User: The target is a tRNA-specific adenosine deaminase from unclassified Bdellovibrionales.

Target sequence: MNSDFYYMQLALKEAQTAYSINEVPVGVVVVDSKNLIICKSHNVRERNFSIFGHAELDAIDFISKNNKSWRLCDYTFYVTLEPCIMCMAALISARIKRLVFGAYDSKGGAISLGYNFSKDHRLNHSFPIVGGLIEDDCGALLRDFFKSKRK

Starting minibinder: MEPENVRLFNELIKQFREEDMEYISRIYDVLMEMKDAEEARRLLEEMIREGVSAEEALRRLEEAKRRE

Modelled complex:
Amino acid sequence: MNSDFYYMQLALKEAQTAYSINEVPVGVVVVDSKNLIICKSHNVRERNFSIFGHAELDAIDFISKNNKSWRLCDYTFYVTLEPCIMCMAALISARIKRLVFGAYDSKGGAISLGYNFSKDHRLNHSFPIVGGLIEDDCGALLRDFFKSKRK
Amino acid sequence: MEPENVRLFNELIKQFREEDMEYISRIYDVLMEMKDAEEARRLLEEMIREGVSAEEALRRLEEAKRRE
């Protein structure tokens, strides 16, 4: 079971954990070139009182410190929501191997807003992206979360 | 994989059950390895219209990949 589909399901489980702790339900799973899960992460911005409490950034920081290297060239990131501009810039800076994401984010997603830095020829790094994988499941969790905040 | 084929994959797997998870993962892998995105699109659309099983979807995609 080494497919992007499997790892996105695991990222969705991490997003459900964020939901259960009243955080925006975004989950991340990071896999190395040998298909080993290196990191599972979820959103913790409210609990940590930090704009940097994004699942992607926590994963980058964790792996970088464990590897004692800022380069994450062997890692595929699975994220339940299209990365925002801040997180996309971090993924590019970390030199990741590949990105797979779930729900598109028309309001805050870097690609949806037209800032797809991974394809900007002026930058010295790019990576393949698969977007929309299980987007209905990922999107439904987000919609349910924000709906629950309006009651 | 082309964004349209990702959407069609998402639509196709709606007709499958949780017990089909291993087939679904293998279907995804074949789609990622196929070089002919238009053939993949046509097969996905056909299988959605026909309501095929996960096993049959995998069989058709593996056959198409072998012909590449």
């Amino acid at each position: 079971m080494n497919s992007d589909f499997y790892y996105m399901q695991l990222a969705l489980k991490e997003a459900q954990t964020a939901y259960s702790i009243n955080e925006v339900p975004v989950g991340v799973v990071v896999v190395d070139s040998k298909n080993l899960i290196i990191c599972k992460s979820h959103n913790v911005r409210e609990r940590n009182f930090s704009i940097f409490g994004h699942a992607e950034l926590d994963a980058i920081d964790f792996i970088s410190k464990n590897n004692k290297s800022w380069r994450l060239c062997d890692y595929t990131f699975y994220v339940t929501l299209e990365p925002c501009i801040m997180c996309m810039a971090a993924l590019i800076s970390a030199r990741i191997k590949r990105l797979v994401f779930g729900a598109y984010d028309s309001k805050g997603g870097a690609i949806s807003l037209g800032y797809n830095f991974s394809k900007d020829h002026r930058l010295n790094h790019s990576f393949p992206i698969v977007g929309g994988l299980i987007e209905d499941d990922c999107g439904a969790l987000l919609r349910d979360f924000f709906k629950s905040k309006r009651k | 994989m082309e964004p349209e084929n990702v959407r069609l994959f998402n639509e196709l797997i709606k007709q499958f059950r949780e017990e089909d998870m291993e087939y679904i993962s293998r279907i995804y892998d074949v789609l990622m390895e196929m070089k002919d995105a238009e053939e993949a699109r046509r097969l996905l659309e056909e299988m959605i219209r026909e309501g095929v099983s996960a096993e049959e979807a995998l069989r058709r995609l593996e056959e198409a990949k072998r012909r590449e």

Expert: All structures and binding outcomes here are computed predictions, with no affinity measurements behind them.

User: What does Asn10→Gly in the binder do as a first step?

Expert: Predicted affinity is far lower. Asn10, in the binder's first helix, hydrogen-bonds to the backbone of target loop residues Gly132 and Ile134. Glycine has no side chain to do this and may also loosen the helix. The second helix loses contacts with target Ser3 and Gln9 as well. The starting design remains the current lead.

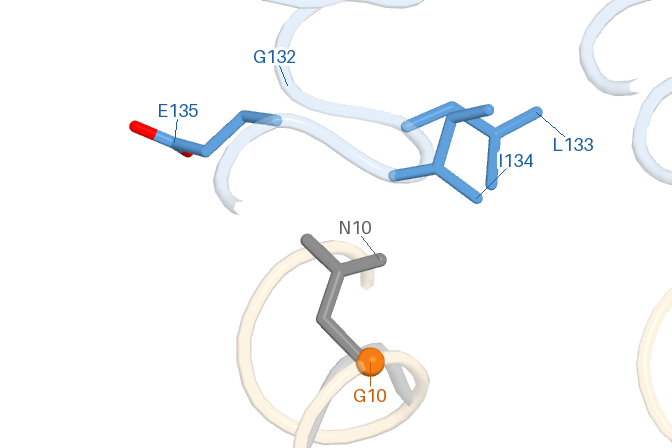
Asn10→Gly beside target Gly132, Leu133, Ile134 and Glu135, with the old side chain gray, the new one orange and target residues blue. In every panel, a dashed line is a polar contact in that particular model; the text follows the consensus of the predictions, so the two can differ.

User: And Phe9→Leu, next door?

Expert: The modelled interaction gets much weaker. Phe9 rests against target Phe5 and Leu133, whereas the leucine variant cannot be placed reliably on the target. Leucine is still hydrophobic, so this patch probably needs the size or flat face of the ring.

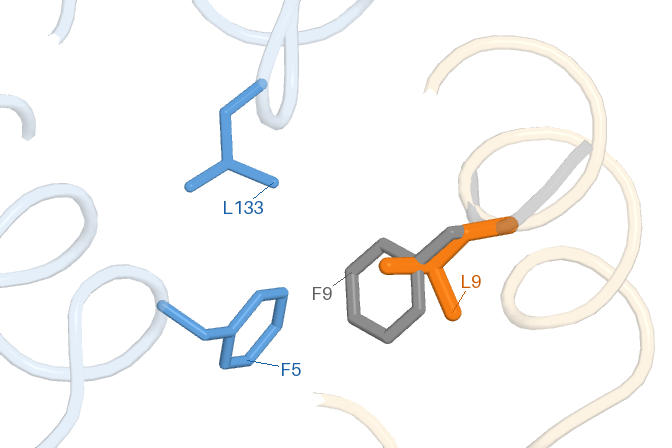
Phe9→Leu with target Phe5 and Leu133.

User: What about Ser25→Lys/Tyr28→Leu, in the second helix?

Expert: This pair sharply lowers predicted affinity. Ser25 donates or accepts a hydrogen bond at target Ser3, while Tyr28 hydrogen-bonds to target Asp4 and lies against Asp4, Phe5 and Leu133. The variant has no dependable bound arrangement. Losing the tyrosine's ring and hydroxyl is a plausible cause, but this step cannot separate the substitutions.

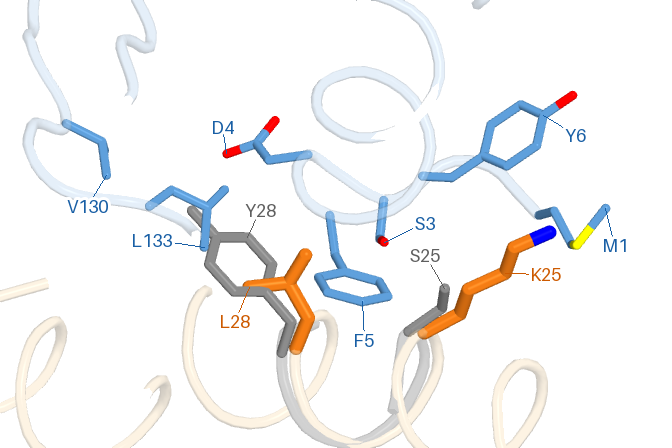
Ser25→Lys/Tyr28→Leu laid onto the earlier design's pose, near target residues including Ser3, Asp4, Phe5 and Leu133.

User: How does Ser25→Glu/Met32→Tyr fare?

Expert: The modelled interaction gets stronger, and this becomes the current lead. Glu25 gives up serine's hydrogen bond and only grazes target Asn2, Ser3 and Tyr6. Tyr32, further along the second helix, covers Val130 on a target strand, as methionine did.

Nearby, binder Asp29 moves from target Ser3 to Met1 and the Asn2 backbone, Tyr28 trades Phe5 for Asn2, and Met21 leaves Gln9. The helix may sit better against the start of the target chain, though neither substitution can be credited alone.

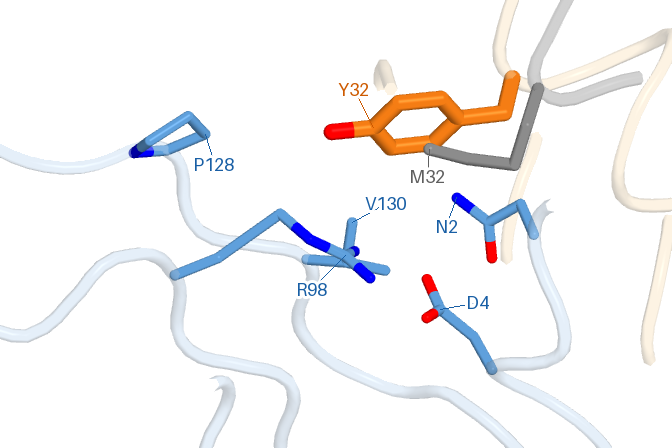
Met32→Tyr with target Asn2, Asp4, Arg98, Pro128 and Val130.

User: Back in the first helix, what happens with Val6→Ile?

Expert: Predicted affinity is lower, so valine stays. Val6 nestles against target Gly132 and Leu133. Isoleucine keeps Gly132 but touches Val130 instead of Leu133, and binder Tyr32 loses its own contact with Val130. The extra carbon seems to disturb a close fit.

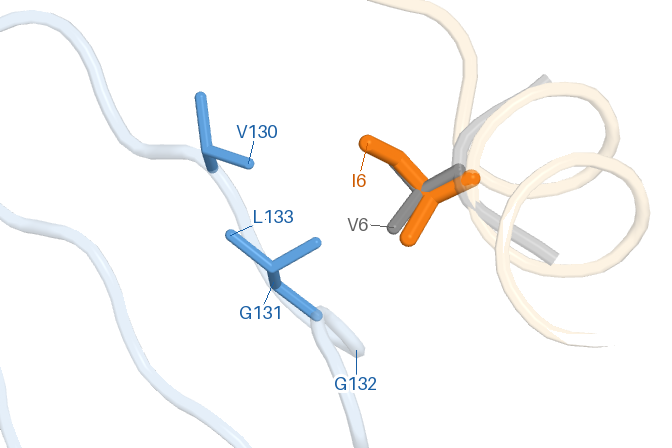
Val6→Ile against target Val130, Gly131, Gly132 and Leu133.

User: And Val6→Asp?

Expert: Here the modelled interaction gets far weaker, and no trustworthy pose emerges. Valine's place against target Gly132 and Leu133 calls on nonpolar contact. A carboxylate there would probably have to shed water with no positive partner to compensate.

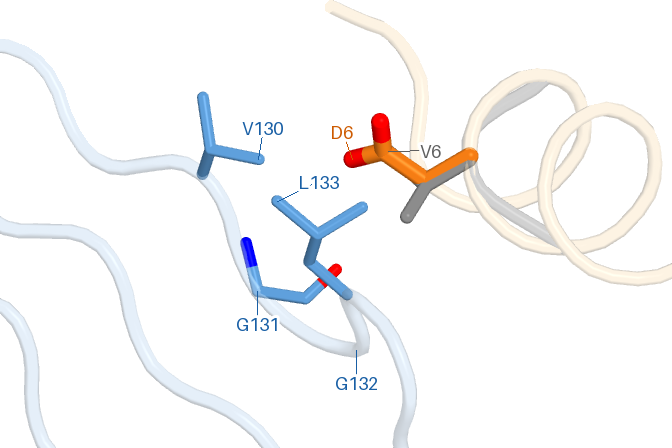
Val6→Asp laid onto the earlier design's pose, by target Val130, Gly131, Gly132 and Leu133.

User: What comes of Asp29→Met?

Expert: Predicted affinity is higher, making this the current lead. Asp29 touches target Met1 and Asn2 and hydrogen-bonds to the Asn2 backbone. Methionine gives up that bond and lies along Met1 and Ser3. Binder Tyr28 loses Asn2, but Glu25 now hydrogen-bonds to the side chain and backbone of target Ser3 and reaches Phe5. A flexible, uncharged side chain appears to suit Met1 and to let Glu25 settle in.

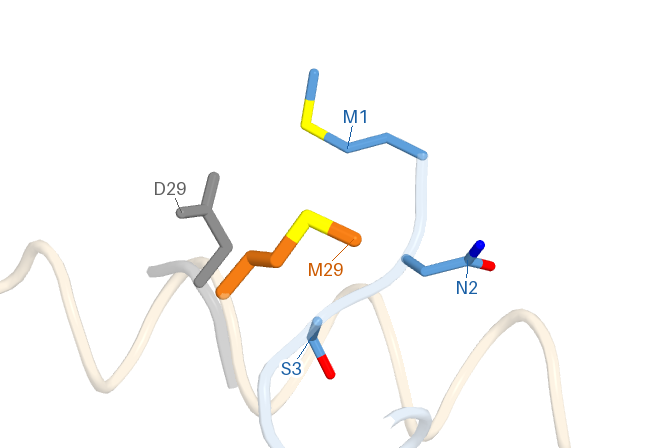
Asp29→Met with target Met1, Asn2 and Ser3.

User: What does Tyr32→Arg do?

Expert: It makes the modelled interaction much weaker. In the current lead, Tyr32 leans on target Arg98 and Val130. Arginine forms a salt bridge with target Asp4, but loses that packing and brings its positive charge close to Arg98. Binder Glu25 also slips off target Phe5. The salt bridge apparently cannot pay for the repulsion and lost packing.

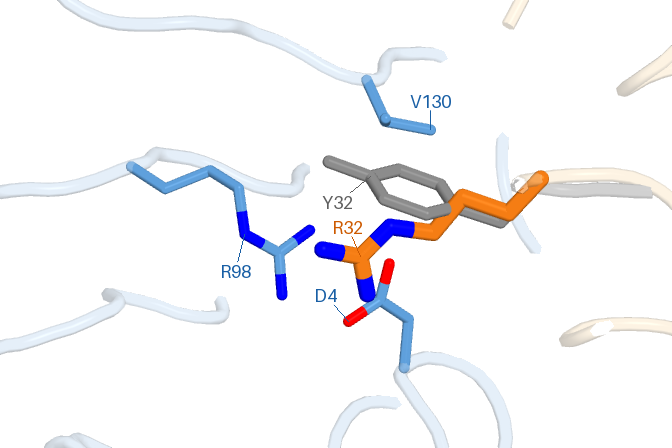
Tyr32→Arg among target Asp4, Arg98 and Val130.

User: And Tyr28→Lys?

Expert: Predicted affinity is far lower, with the binder's position left uncertain. Tyr28 sits against target Ser3, Asp4 and Leu133 and hydrogen-bonds to Asp4. Lysine could in principle pair with that aspartate, but its slender chain probably cannot fill the ring's space.

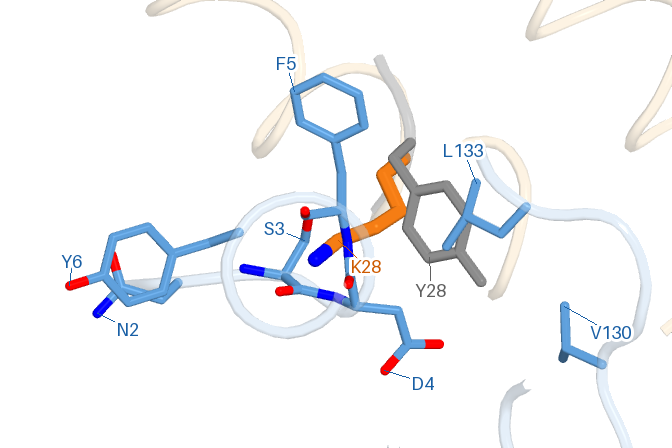
Tyr28→Lys laid onto the earlier design's pose, near target residues including Ser3, Asp4 and Leu133.

User: How about Val6→Ala?

Expert: The modelled interaction gets much weaker, and the complex has no convincing arrangement. Alanine is nonpolar and favors helices, but it lacks the branches that valine sets against target Gly132 and Leu133. It likely leaves a gap.

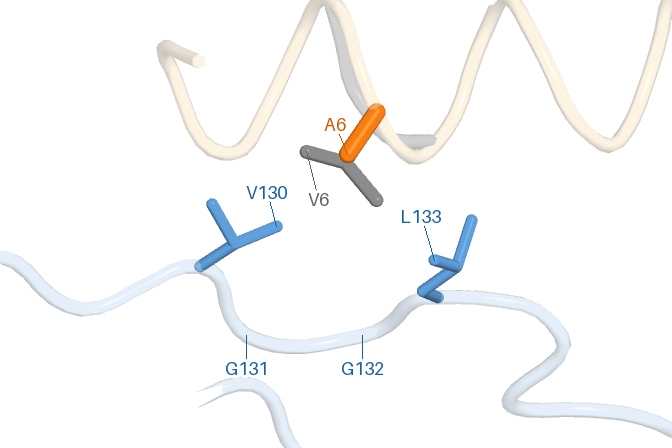
Val6→Ala laid onto the earlier design's pose, beside target Val130, Gly131, Gly132 and Leu133.

User: What is the effect of Val6→Met/Met29→Asp?

Expert: Together they give far lower predicted affinity. Met6 still touches target Gly132 and Leu133. Asp29 returns to target Met1 and Asn2, while binder Glu25 loses its hydrogen bonds to Ser3 and Tyr28 also leaves Ser3. Undoing the earlier gain at position 29 probably contributes, so the cost of Met6 itself is unknown.

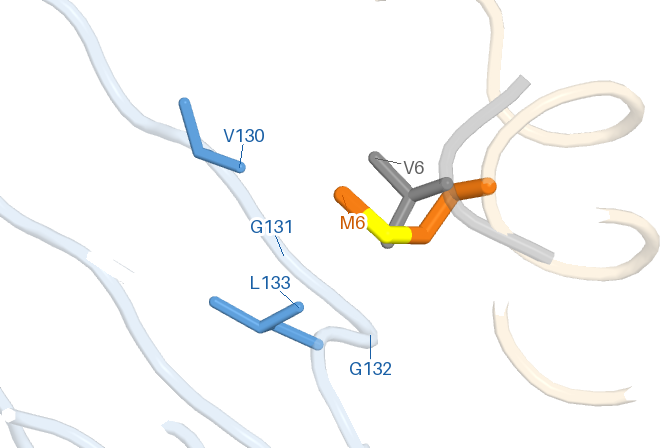
Val6→Met against target Val130, Gly131, Gly132 and Leu133.

User: And Tyr32→Asp?

Expert: The modelled interaction gets weaker. Aspartate loses the ring's contacts with target Arg98 and Val130 and sits near the similarly charged Asp4. Binder Tyr28 regains target Phe5, but Glu25 loses hydrogen bonds to Ser3 and the Tyr6 backbone. With Asp4 and Arg98 both close, either charge at position 32 seems to meet a repelling neighbor. Tyrosine stays.

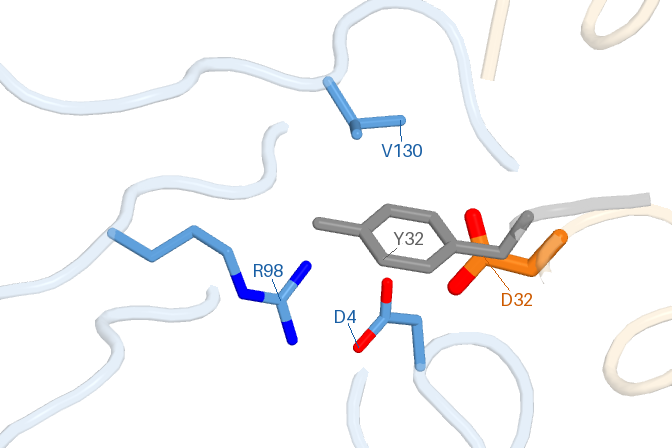
Tyr32→Asp with target Asp4, Arg98 and Val130.

User: What does Glu25→Gln change?

Expert: Predicted affinity is about the same, and the current lead keeps Glu25. Glutamate hydrogen-bonds to target Ser3 and the backbones of Ser3 and Tyr6, and touches Phe5 and Tyr6. Glutamine retains only the bonds to Ser3, and binder Tyr28 loses its Ser3 contact. This suggests that bonding to Ser3 matters more than the negative charge.

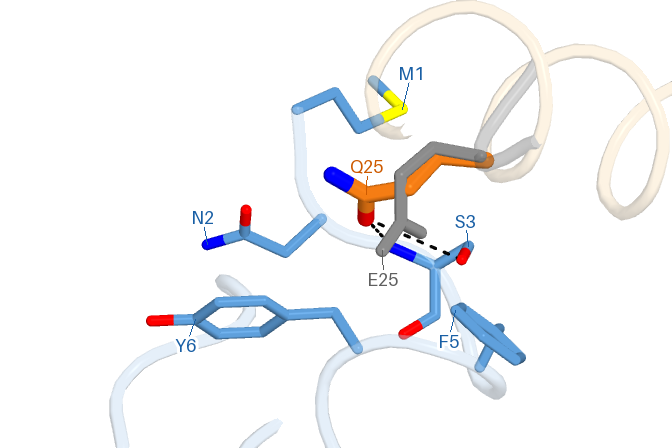
Glu25→Gln with target Met1, Asn2, Ser3, Phe5 and Tyr6.

User: And Arg7→Lys, in the first helix?

Expert: The modelled interaction is essentially unchanged, so Arg7 is retained. Both side chains are positive and only brush target Glu135, which fits a position at the edge of the interface.

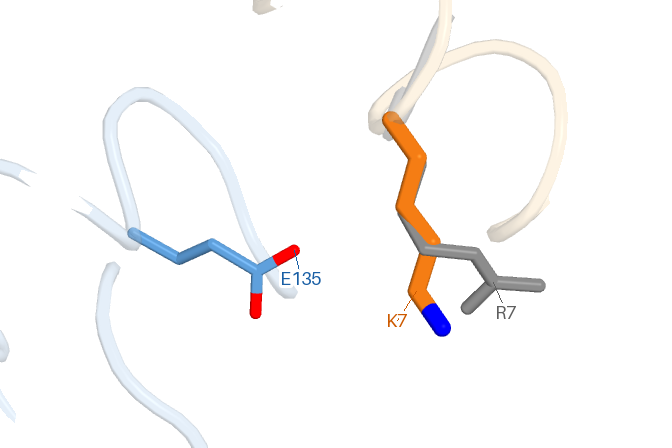
Arg7→Lys near target Glu135.

User: What happens with Met21→Ala, in the second helix?

Expert: Predicted affinity is higher, and the variant becomes the current lead. Met21 touches target Phe5, whereas alanine makes no lasting contact with the target, so the contacts do not explain the gain. Alanine might steady the helix or ease crowding, but that is conjecture.

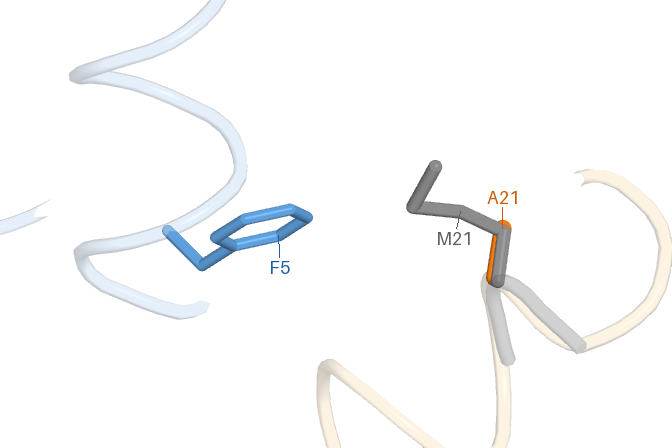
Met21→Ala beside target Phe5.

User: How does Tyr28→Arg do?

Expert: The modelled interaction gets far weaker, with no reliable placement of the binder. Arginine can donate hydrogen bonds, yet apparently cannot reproduce tyrosine's bond to target Asp4 together with its fit against Ser3 and Leu133. As with lysine, a positive charge near Asp4 seems no replacement for the ring.

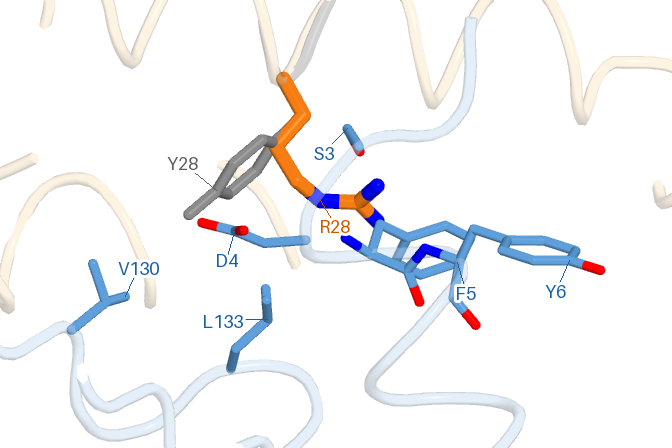
Tyr28→Arg laid onto the earlier design's pose, near target residues including Ser3, Asp4 and Leu133.

User: And Val6→Ala again, now with Ala21 in place?

Expert: Predicted affinity is once more far lower, and the pose is again unresolved. The gain at position 21 does not offset what is probably the same gap against target Gly132 and Leu133. Val6 stays.

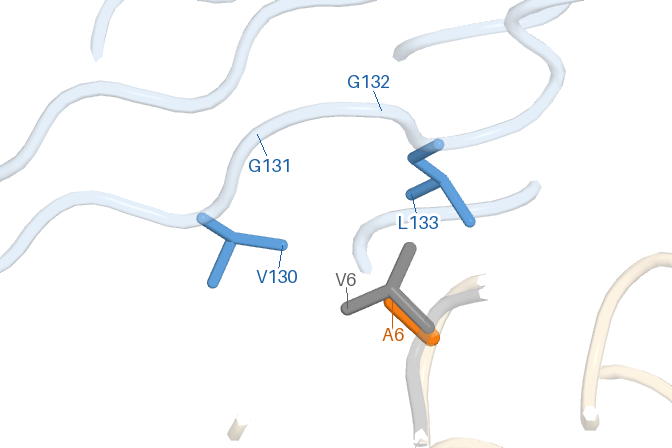
Val6→Ala laid onto the earlier design's pose, with target Val130, Gly131, Gly132 and Leu133.

User: Which design is best overall?

Expert: It is the one carrying Met21→Ala/Ser25→Glu/Asp29→Met/Met32→Tyr, all in the second helix. Its predicted affinity is far higher than the starting design's, and its interface is modelled with confidence.

Final sequence: MEPENVRLFNELIKQFREEDAEYIERIYMVLYEMKDAEEARRLLEEMIREGVSAEEALRRLEEAKRRE

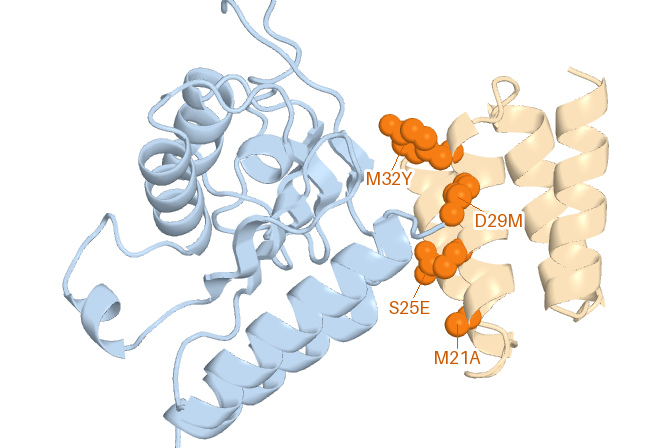
The whole final complex, with the target pale blue, the binder pale orange and side chains that differ from the start as orange spheres.

User: What does this target want from a binder?

Expert: The predictions favor close nonpolar packing around target Phe5, Gly132 and Leu133, flanked by hydrogen bonds. In the binder's first helix, that means compact, branched Val6, aromatic Phe9, and Asn10 to bond with the loop backbone. Binder Ile13 and Ile24 also cover target Phe5, and Lys14 forms a salt bridge with target Asp136, though no step tests these positions.

In the second helix, the predictions favor Tyr28, which combines packing on target Leu133 with a hydrogen bond to Asp4. They also favor glutamate or glutamine at position 25 for target Ser3, methionine at 29 along the target's first residues, and an uncharged, bulky side chain such as tyrosine at 32 over Val130. Alanine is preferred to methionine at 21, and position 7 accepts arginine or lysine.

They argue against shrinking, enlarging or charging Val6, replacing the rings at 9 and 28, putting glycine at 10 or aspartate at 29, and placing either charge at 32, between target Asp4 and Arg98.